The target is asparagine synthetase from Gammaproteobacteria.

Target sequence: MSRVHYFLIPFLIQLAACQTLGEHTRAESLENILRSYEASIRWTSGQQAYNFLPPDHKDKEYKPVSKNIRVTHYEVVQGPTMLGEDKAIQTAVIQYVLQDSQILKEIIDKQEWRYDEEGEVWHLYSPVPTFN

Starting minibinder: DNIIKQMIRLLKMLKRKVRSSPASGNDKDKRQRIERSIERILRRLESQAKSPDSNPQLPQLFQEFLQFFDENEEFVDDEIYDEFREFVKKIRT

Co-folded model of the target and the binder:
Amino acid sequence: MSRVHYFLIPFLIQLAACQTLGEHTRAESLENILRSYEASIRWTSGQQAYNFLPPDHKDKEYKPVSKNIRVTHYEVVQGPTMLGEDKAIQTAVIQYVLQDSQILKEIIDKQEWRYDEEGEVWHLYSPVPTFN
Amino acid sequence: DNIIKQMIRLLKMLKRKVRSSPASGNDKDKRQRIERSIERILRRLESQAKSPDSNPQLPQLFQEFLQFFDENEEFVDDEIYDEFREFVKKIRT
């Protein structure tokens, strides 16, 4: 093998990293936000999920979360799928229990996320699910 | 009370659980990595508690805290979970 192959390999790796940096950063931000959202649903019964709404939506859509609810499962069943550069959709199945009756319930949460260029952050543009 | 103090309490409970769990081989290494991660988050929370306005990172730290519990749910026993639910009742929205 010639010594030229060793030089080209590092150069090609460096070039590929530069070309995908912008896409990687936004997609990585989405992945992180989606993990945070799942945790907010599972560990606060959605109470902290309202923080993912755009600022002008939070007070309009807030609903107190019942202490009678325990979220037991969160599973992404479709997506996330990017729609252009600034929108993403996914579908999650959420299971929860009414603690006073031990009744298991399930909802399908169809989520829409939009990227705020100014804030460099993804916001939730679909409703926070209610658990009743 | 202070959200940061309660987050610290929950992480210390989780750390104690991780340290007391039986382990061998690869489980020991995983446990040590989890303990180091807990200690790193604790130091950031303690720093935020001492200087809350100089470098406000609490919203990001809170998201990382929730993700960390979600990722390590196998160590969250009933005692830790009950304490977590009491914490959630106290946090403002």

All structures and binding effects here are computational predictions, and none was measured in an experiment.

## Positions 69 and 73

What happens when the binder swaps F to L at position 69 and E to Y at position 73? The design ranks far worse, with no reliable binding pose. On the binder's third helix, F69 only grazes the target's W43, while E73 rests against it and forms a salt bridge with the target's R42. Tyrosine cannot supply that charge, which may matter, but neither swap is tested alone.

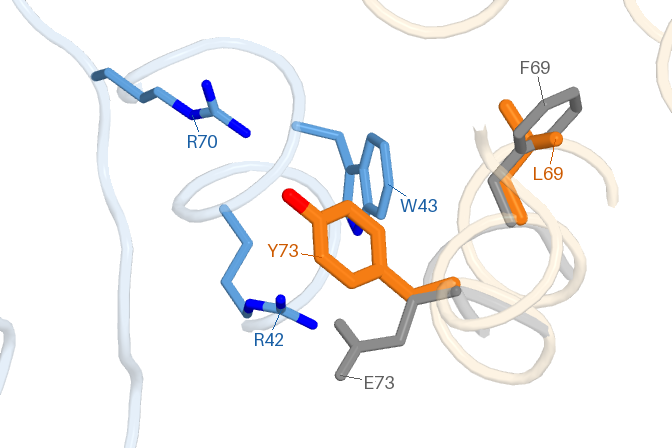
E to Y at position 73 and F to L at position 69, overlaid near target R42, W43 and R70, with old side chains gray, new ones orange and target residues blue. The close-ups each come from a single predicted structure, whose polar contacts are dashed; the description keeps to bonds found in a majority of the models.

## Positions 70 and 84

How do D to Y at position 70 and F to Y at position 84 fare? They are predicted to be highly damaging, and the binder cannot be placed with confidence. Its D70 pairs with the target's R42 and hydrogen-bonds to W43, which F84 on the fourth helix also touches. Larger side chains may crowd this tryptophan.

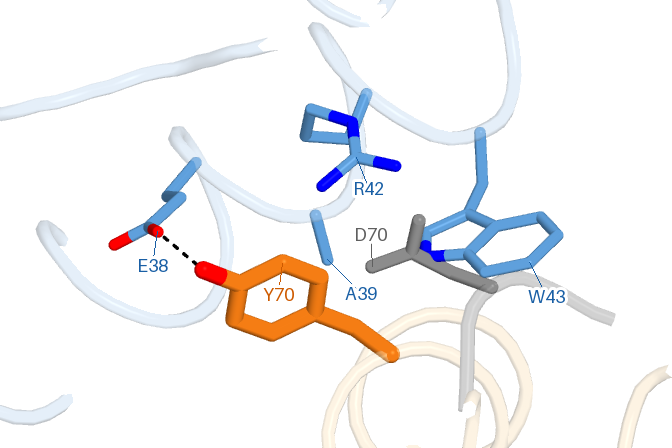
D to Y at position 70, with target E38, A39, R42 and W43.

## Positions 69 and 84

What about F to Y at position 69 with F to I at position 84? The pair is predicted to be neutral and is not kept. Both new residues lie against the target's W43, so position 84 apparently need not be aromatic. The binder's D78 gains a salt bridge with the target's R70, but contacts with target N32, S40 and Q48 are lost.

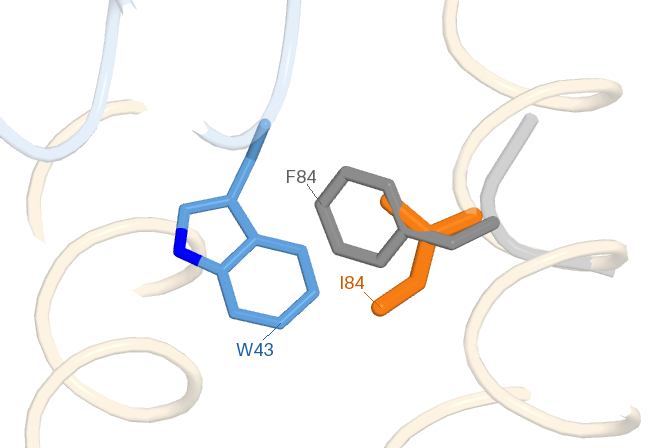
F to I at position 84, overlaid beside target W43.

## Positions 66 and 93

Can the binder take L to E at position 66 and T to R at position 93? The swaps are expected to reduce affinity sharply, and no dependable pose emerges. Its L66 sits against the target's S40 and T44, while T93, at the chain's end, has no lasting contact. Burying a charge in the leucine's place is a plausible cost.

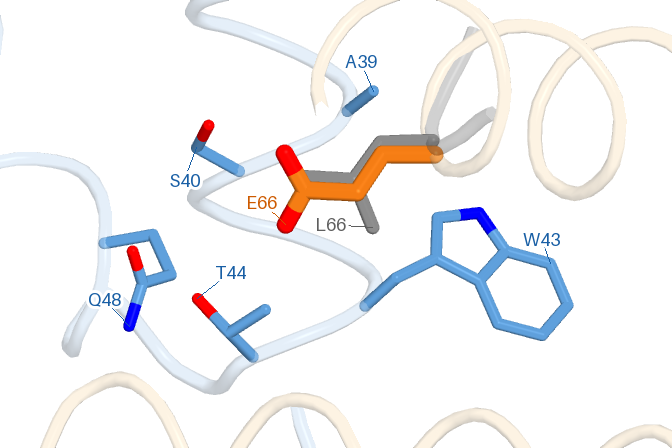
L to E at position 66, overlaid near target A39, S40, W43, T44 and Q48.

## Positions 70 and 85

What follows from D to F at position 70 and R to Y at position 85? Binding is predicted to be much weaker, with the pose uncertain. Phenylalanine cannot make the binder D70's polar bonds to target R42 and W43. The binder also gives up R85, which hydrogen-bonds to the backbone of the target's I69, so either swap could contribute.

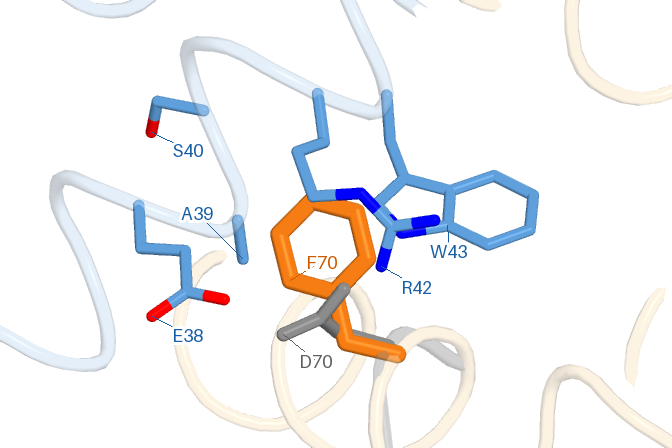
D to F at position 70, overlaid near target E38, A39, S40, R42 and W43.

## Positions 69 and 76

How does the binder respond to F to A at position 69 and V to I at position 76? It ranks far worse and finds no convincing pose. Its V76, in a loop, touches the target's W43 near F69. Alanine may leave a hollow or isoleucine may crowd the site, but the contacts do not settle which.

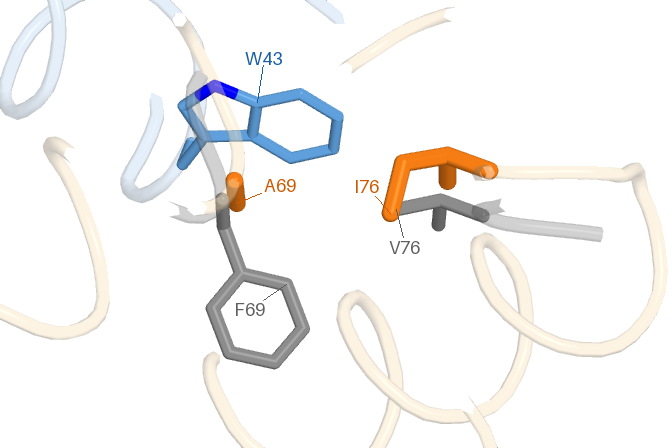
V to I at position 76 and F to A at position 69, beside target W43.

## Positions 70 and 85 again

And D to V at position 70 with R to T at position 85? The combination is predicted to be strongly deleterious, again without a trustworthy pose. Valine is close to aspartate in size but cannot hydrogen-bond to the target's R42 or W43, so bulk may not be the only concern. Threonine may also fall short of the target's I69.

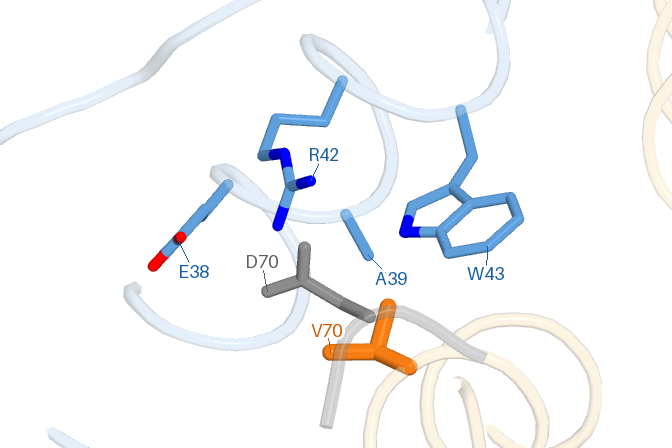
D to V at position 70, with target E38, A39, R42 and W43.

## Position 66

What does L to K at position 66 do alone? The design is predicted to bind far more weakly, and its placement becomes unreliable. With both lysine and glutamate faring poorly, the spot against the target's S40 and T44 appears to suit a nonpolar side chain better than either charge.

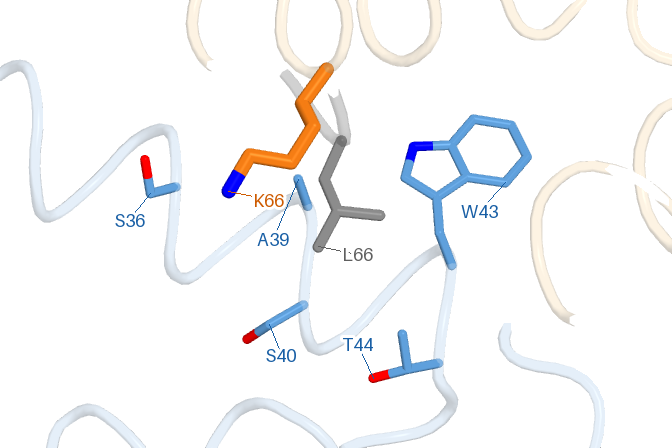
L to K at position 66, with target S36, A39, S40, W43 and T44.

## Position 78

What comes of D to E at position 78? This swap is expected to enhance affinity, and it enters the working design. D78, on the binder's fourth helix, has no steady partner, whereas E78 forms a salt bridge with the target's R70. The extra carbon probably brings the same charge within easier reach. The binder's L66 loses touch with target S40.

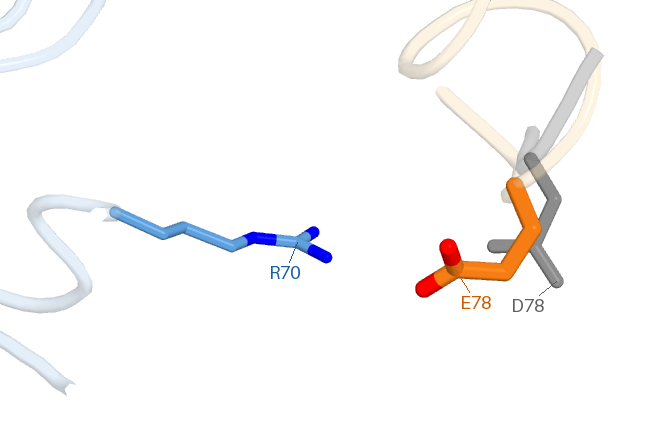
D to E at position 78, beside target R70.

## Positions 70 and 71

How do D to Q at position 70 and E to Q at position 71 compare with the working design? They rank far worse. The binder's Q70 hydrogen-bonds to the target's E38 and W43, but the salt bridge with R42 is gone and no hydrogen bond to R42 replaces it. Q71 loses E71's faint contact with the target's R35. Glutamine may be too long for position 70, though the second swap clouds that reading.

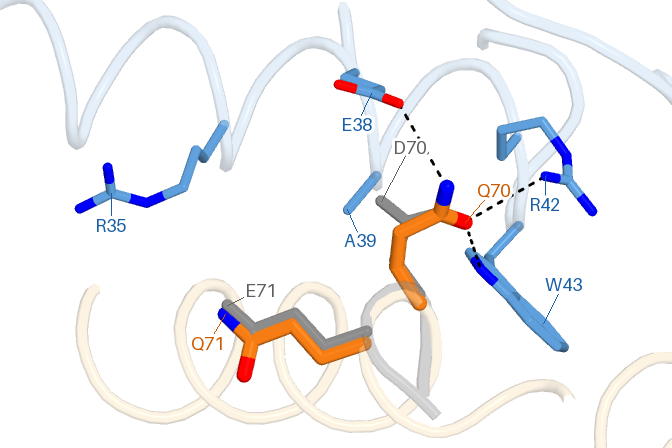
D to Q at position 70 and E to Q at position 71, with target R35, E38, A39, R42 and W43.

## Positions 66 and 73

What is the effect of L to M at position 66 and E to Y at position 73? It is predicted to be severely damaging, with no firm pose. Methionine keeps a nonpolar side chain where leucine meets the target's T44, but tyrosine again rules out the salt bridge with target R42. That recurring loss is a suspect, although methionine's different shape may also count.

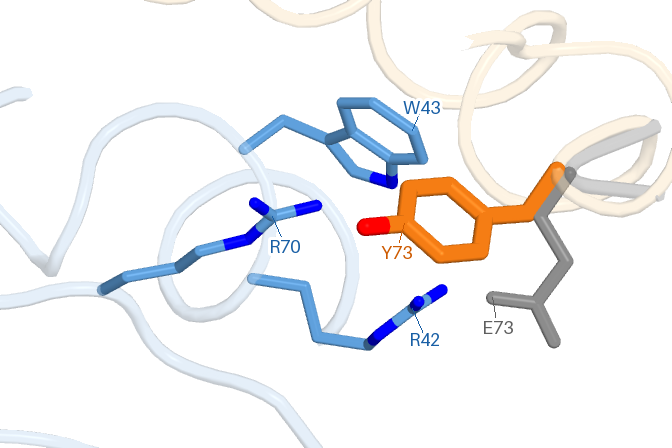
E to Y at position 73, overlaid near target R42, W43 and R70.

## Positions 66 and 84

Where do L to H at position 66 and F to V at position 84 lead? Weaker binding is predicted, and the pose shifts. The binder's H66 leaves the target's T44 and hydrogen-bonds to E38 and W43, while V84 still touches W43. The binder's F62 loses target Q48, and its Q67 loses a hydrogen bond to target S36. The new bonds seem not to repay the displacement.

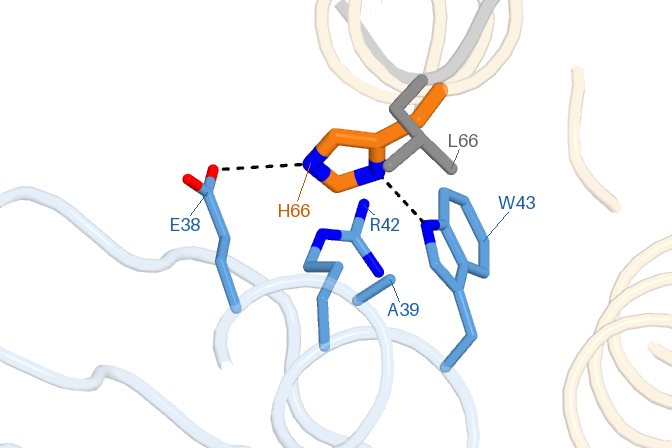
L to H at position 66, overlaid near target E38, A39, R42 and W43.

## Positions 63 and 69

What if the binder swaps Q to S at position 63 and F to M at position 69? The design ranks worse. On its third helix, S63 hydrogen-bonds to the target's S36, which Q63 only brushes along with S40 and F52. M69 keeps contact with target W43, while the binder's D70 loses target A39. These contacts do not clearly explain the decline.

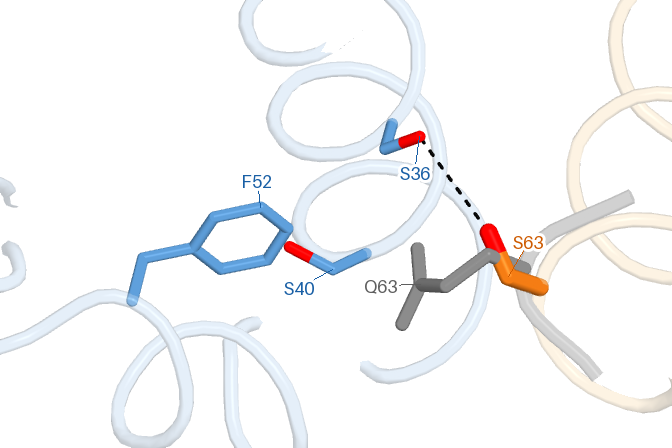
Q to S at position 63, with target S36, S40 and F52.

## Positions 59 and 85

How do P to N at position 59 and R to Q at position 85 turn out? The binder is predicted to bind more tightly, and both swaps join the working design. R85 hydrogen-bonds to the target's S45 and the backbone of K67 and I69, whereas the shorter Q85 bonds to the backbone of W43. The binder's L66 also regains target S40. Position 59 has no steady target contact before or after, but losing proline could affect its helix, so the credit cannot be divided.

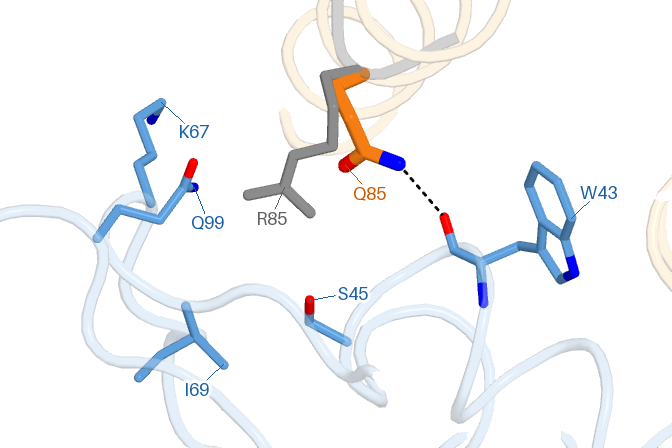
R to Q at position 85, with target W43, S45, K67, I69 and Q99.

## Positions 70 and 92

What results from D to F at position 70 and R to T at position 92? A large drop in affinity is expected, and the binder adopts a different pose. Its F70 lies against target E38, A39, R42 and W43 without aspartate's polar bonds. In the binder's tail, R92's hydrogen bonds to target Q47 and the V65 backbone give way to T92's bonds with Q48 and N51. Nonpolar contact seems a poor substitute at position 70.

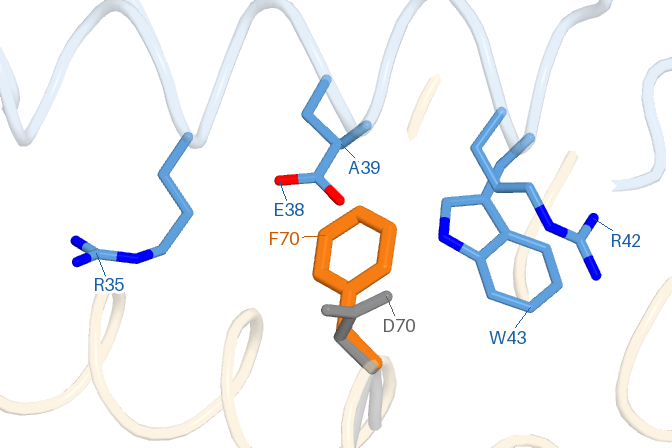
D to F at position 70, overlaid near target R35, E38, A39, R42 and W43.

## Position 84

What does F to Y at position 84 do by itself? It is predicted to be highly deleterious, leaving no credible pose. The binder's F84 rests against the target's W43, a contact that isoleucine and valine both keep. Tyrosine adds only a hydroxyl, which suggests this site lacks room or a partner for a polar tip.

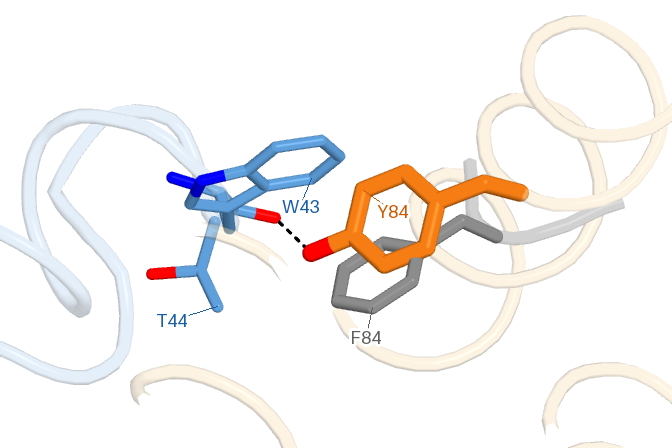
F to Y at position 84, with target W43 and T44.

## Positions 66 and 92

How about L to R at position 66 with R to K at position 92? The design ranks far worse, and its pose is unresolved. Arginine brings a charge to the leucine's place against target S40 and T44, likely the same problem as before. Lysine may also fail to reproduce the binder R92's bonds to target Q47 and V65.

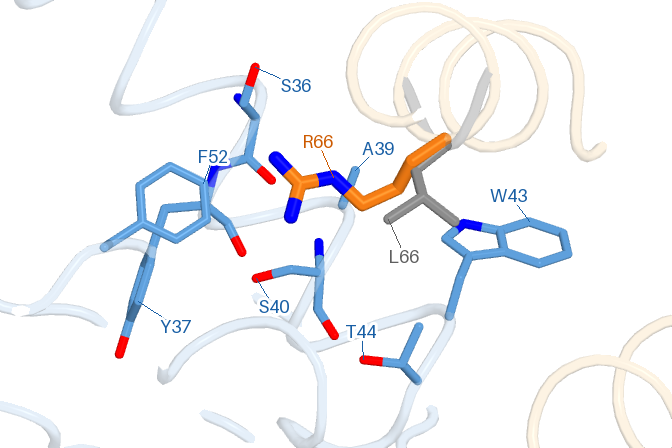
L to R at position 66, overlaid near target S36, Y37, A39, S40, W43, T44 and F52.

## Positions 63 and 70

What do Q to L at position 63 and D to N at position 70 bring? The pair is predicted to be beneficial and is carried forward. The binder's L63 settles against the target's S36 and F52, which glutamine only skims. N70 gives up the salt bridge but hydrogen-bonds to target E38, R42 and W43. Asparagine keeps aspartate's size and probably relieves repulsion from E38, although neither swap is isolated.

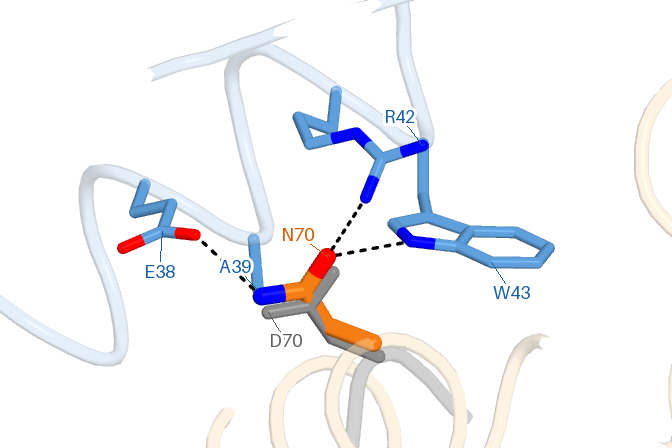
D to N at position 70, with target E38, A39, R42 and W43.

## What the target wants

The best design overall ranks far better than the start and has a confidently predicted interface. It carries N59, L63, N70, E78 and Q85.

Final sequence: DNIIKQMIRLLKMLKRKVRSSPASGNDKDKRQRIERSIERILRRLESQAKSPDSNPQLNQLFLEFLQFFNENEEFVDEEIYDEFQEFVKKIRT

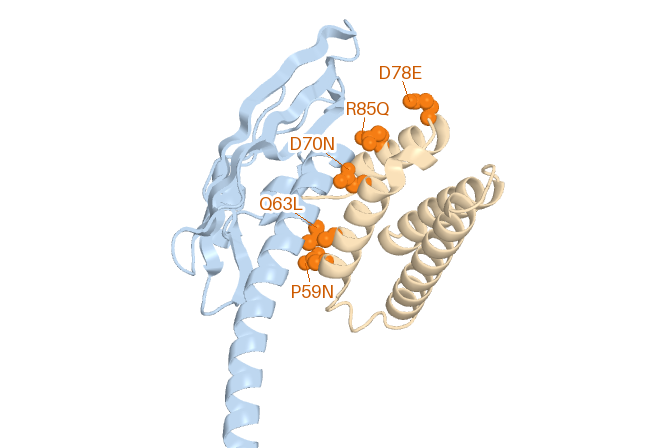
The final complex, with the target pale blue, the binder pale orange and side chains that differ from the start as orange spheres.

The predictions favor a binder that surrounds the target's W43 with F69, V76 and F84, and sets leucines at positions 63 and 66 against the target's S36, F52, S40 and T44. Position 70 appears to need a short polar side chain that bonds to both R42 and W43 of the target, with asparagine in the best design. Glutamates at binder positions 73 and 78 pair with the target's R42 and R70, while binder Q67 and Q85 hydrogen-bond to target S36 and the W43 backbone, respectively.

The predictions disfavor charge at position 66 and tyrosine at position 84, each supported by a single swap. On the weaker evidence of paired swaps, they also disfavor aromatic, nonpolar or longer side chains at position 70 and tyrosine at position 73.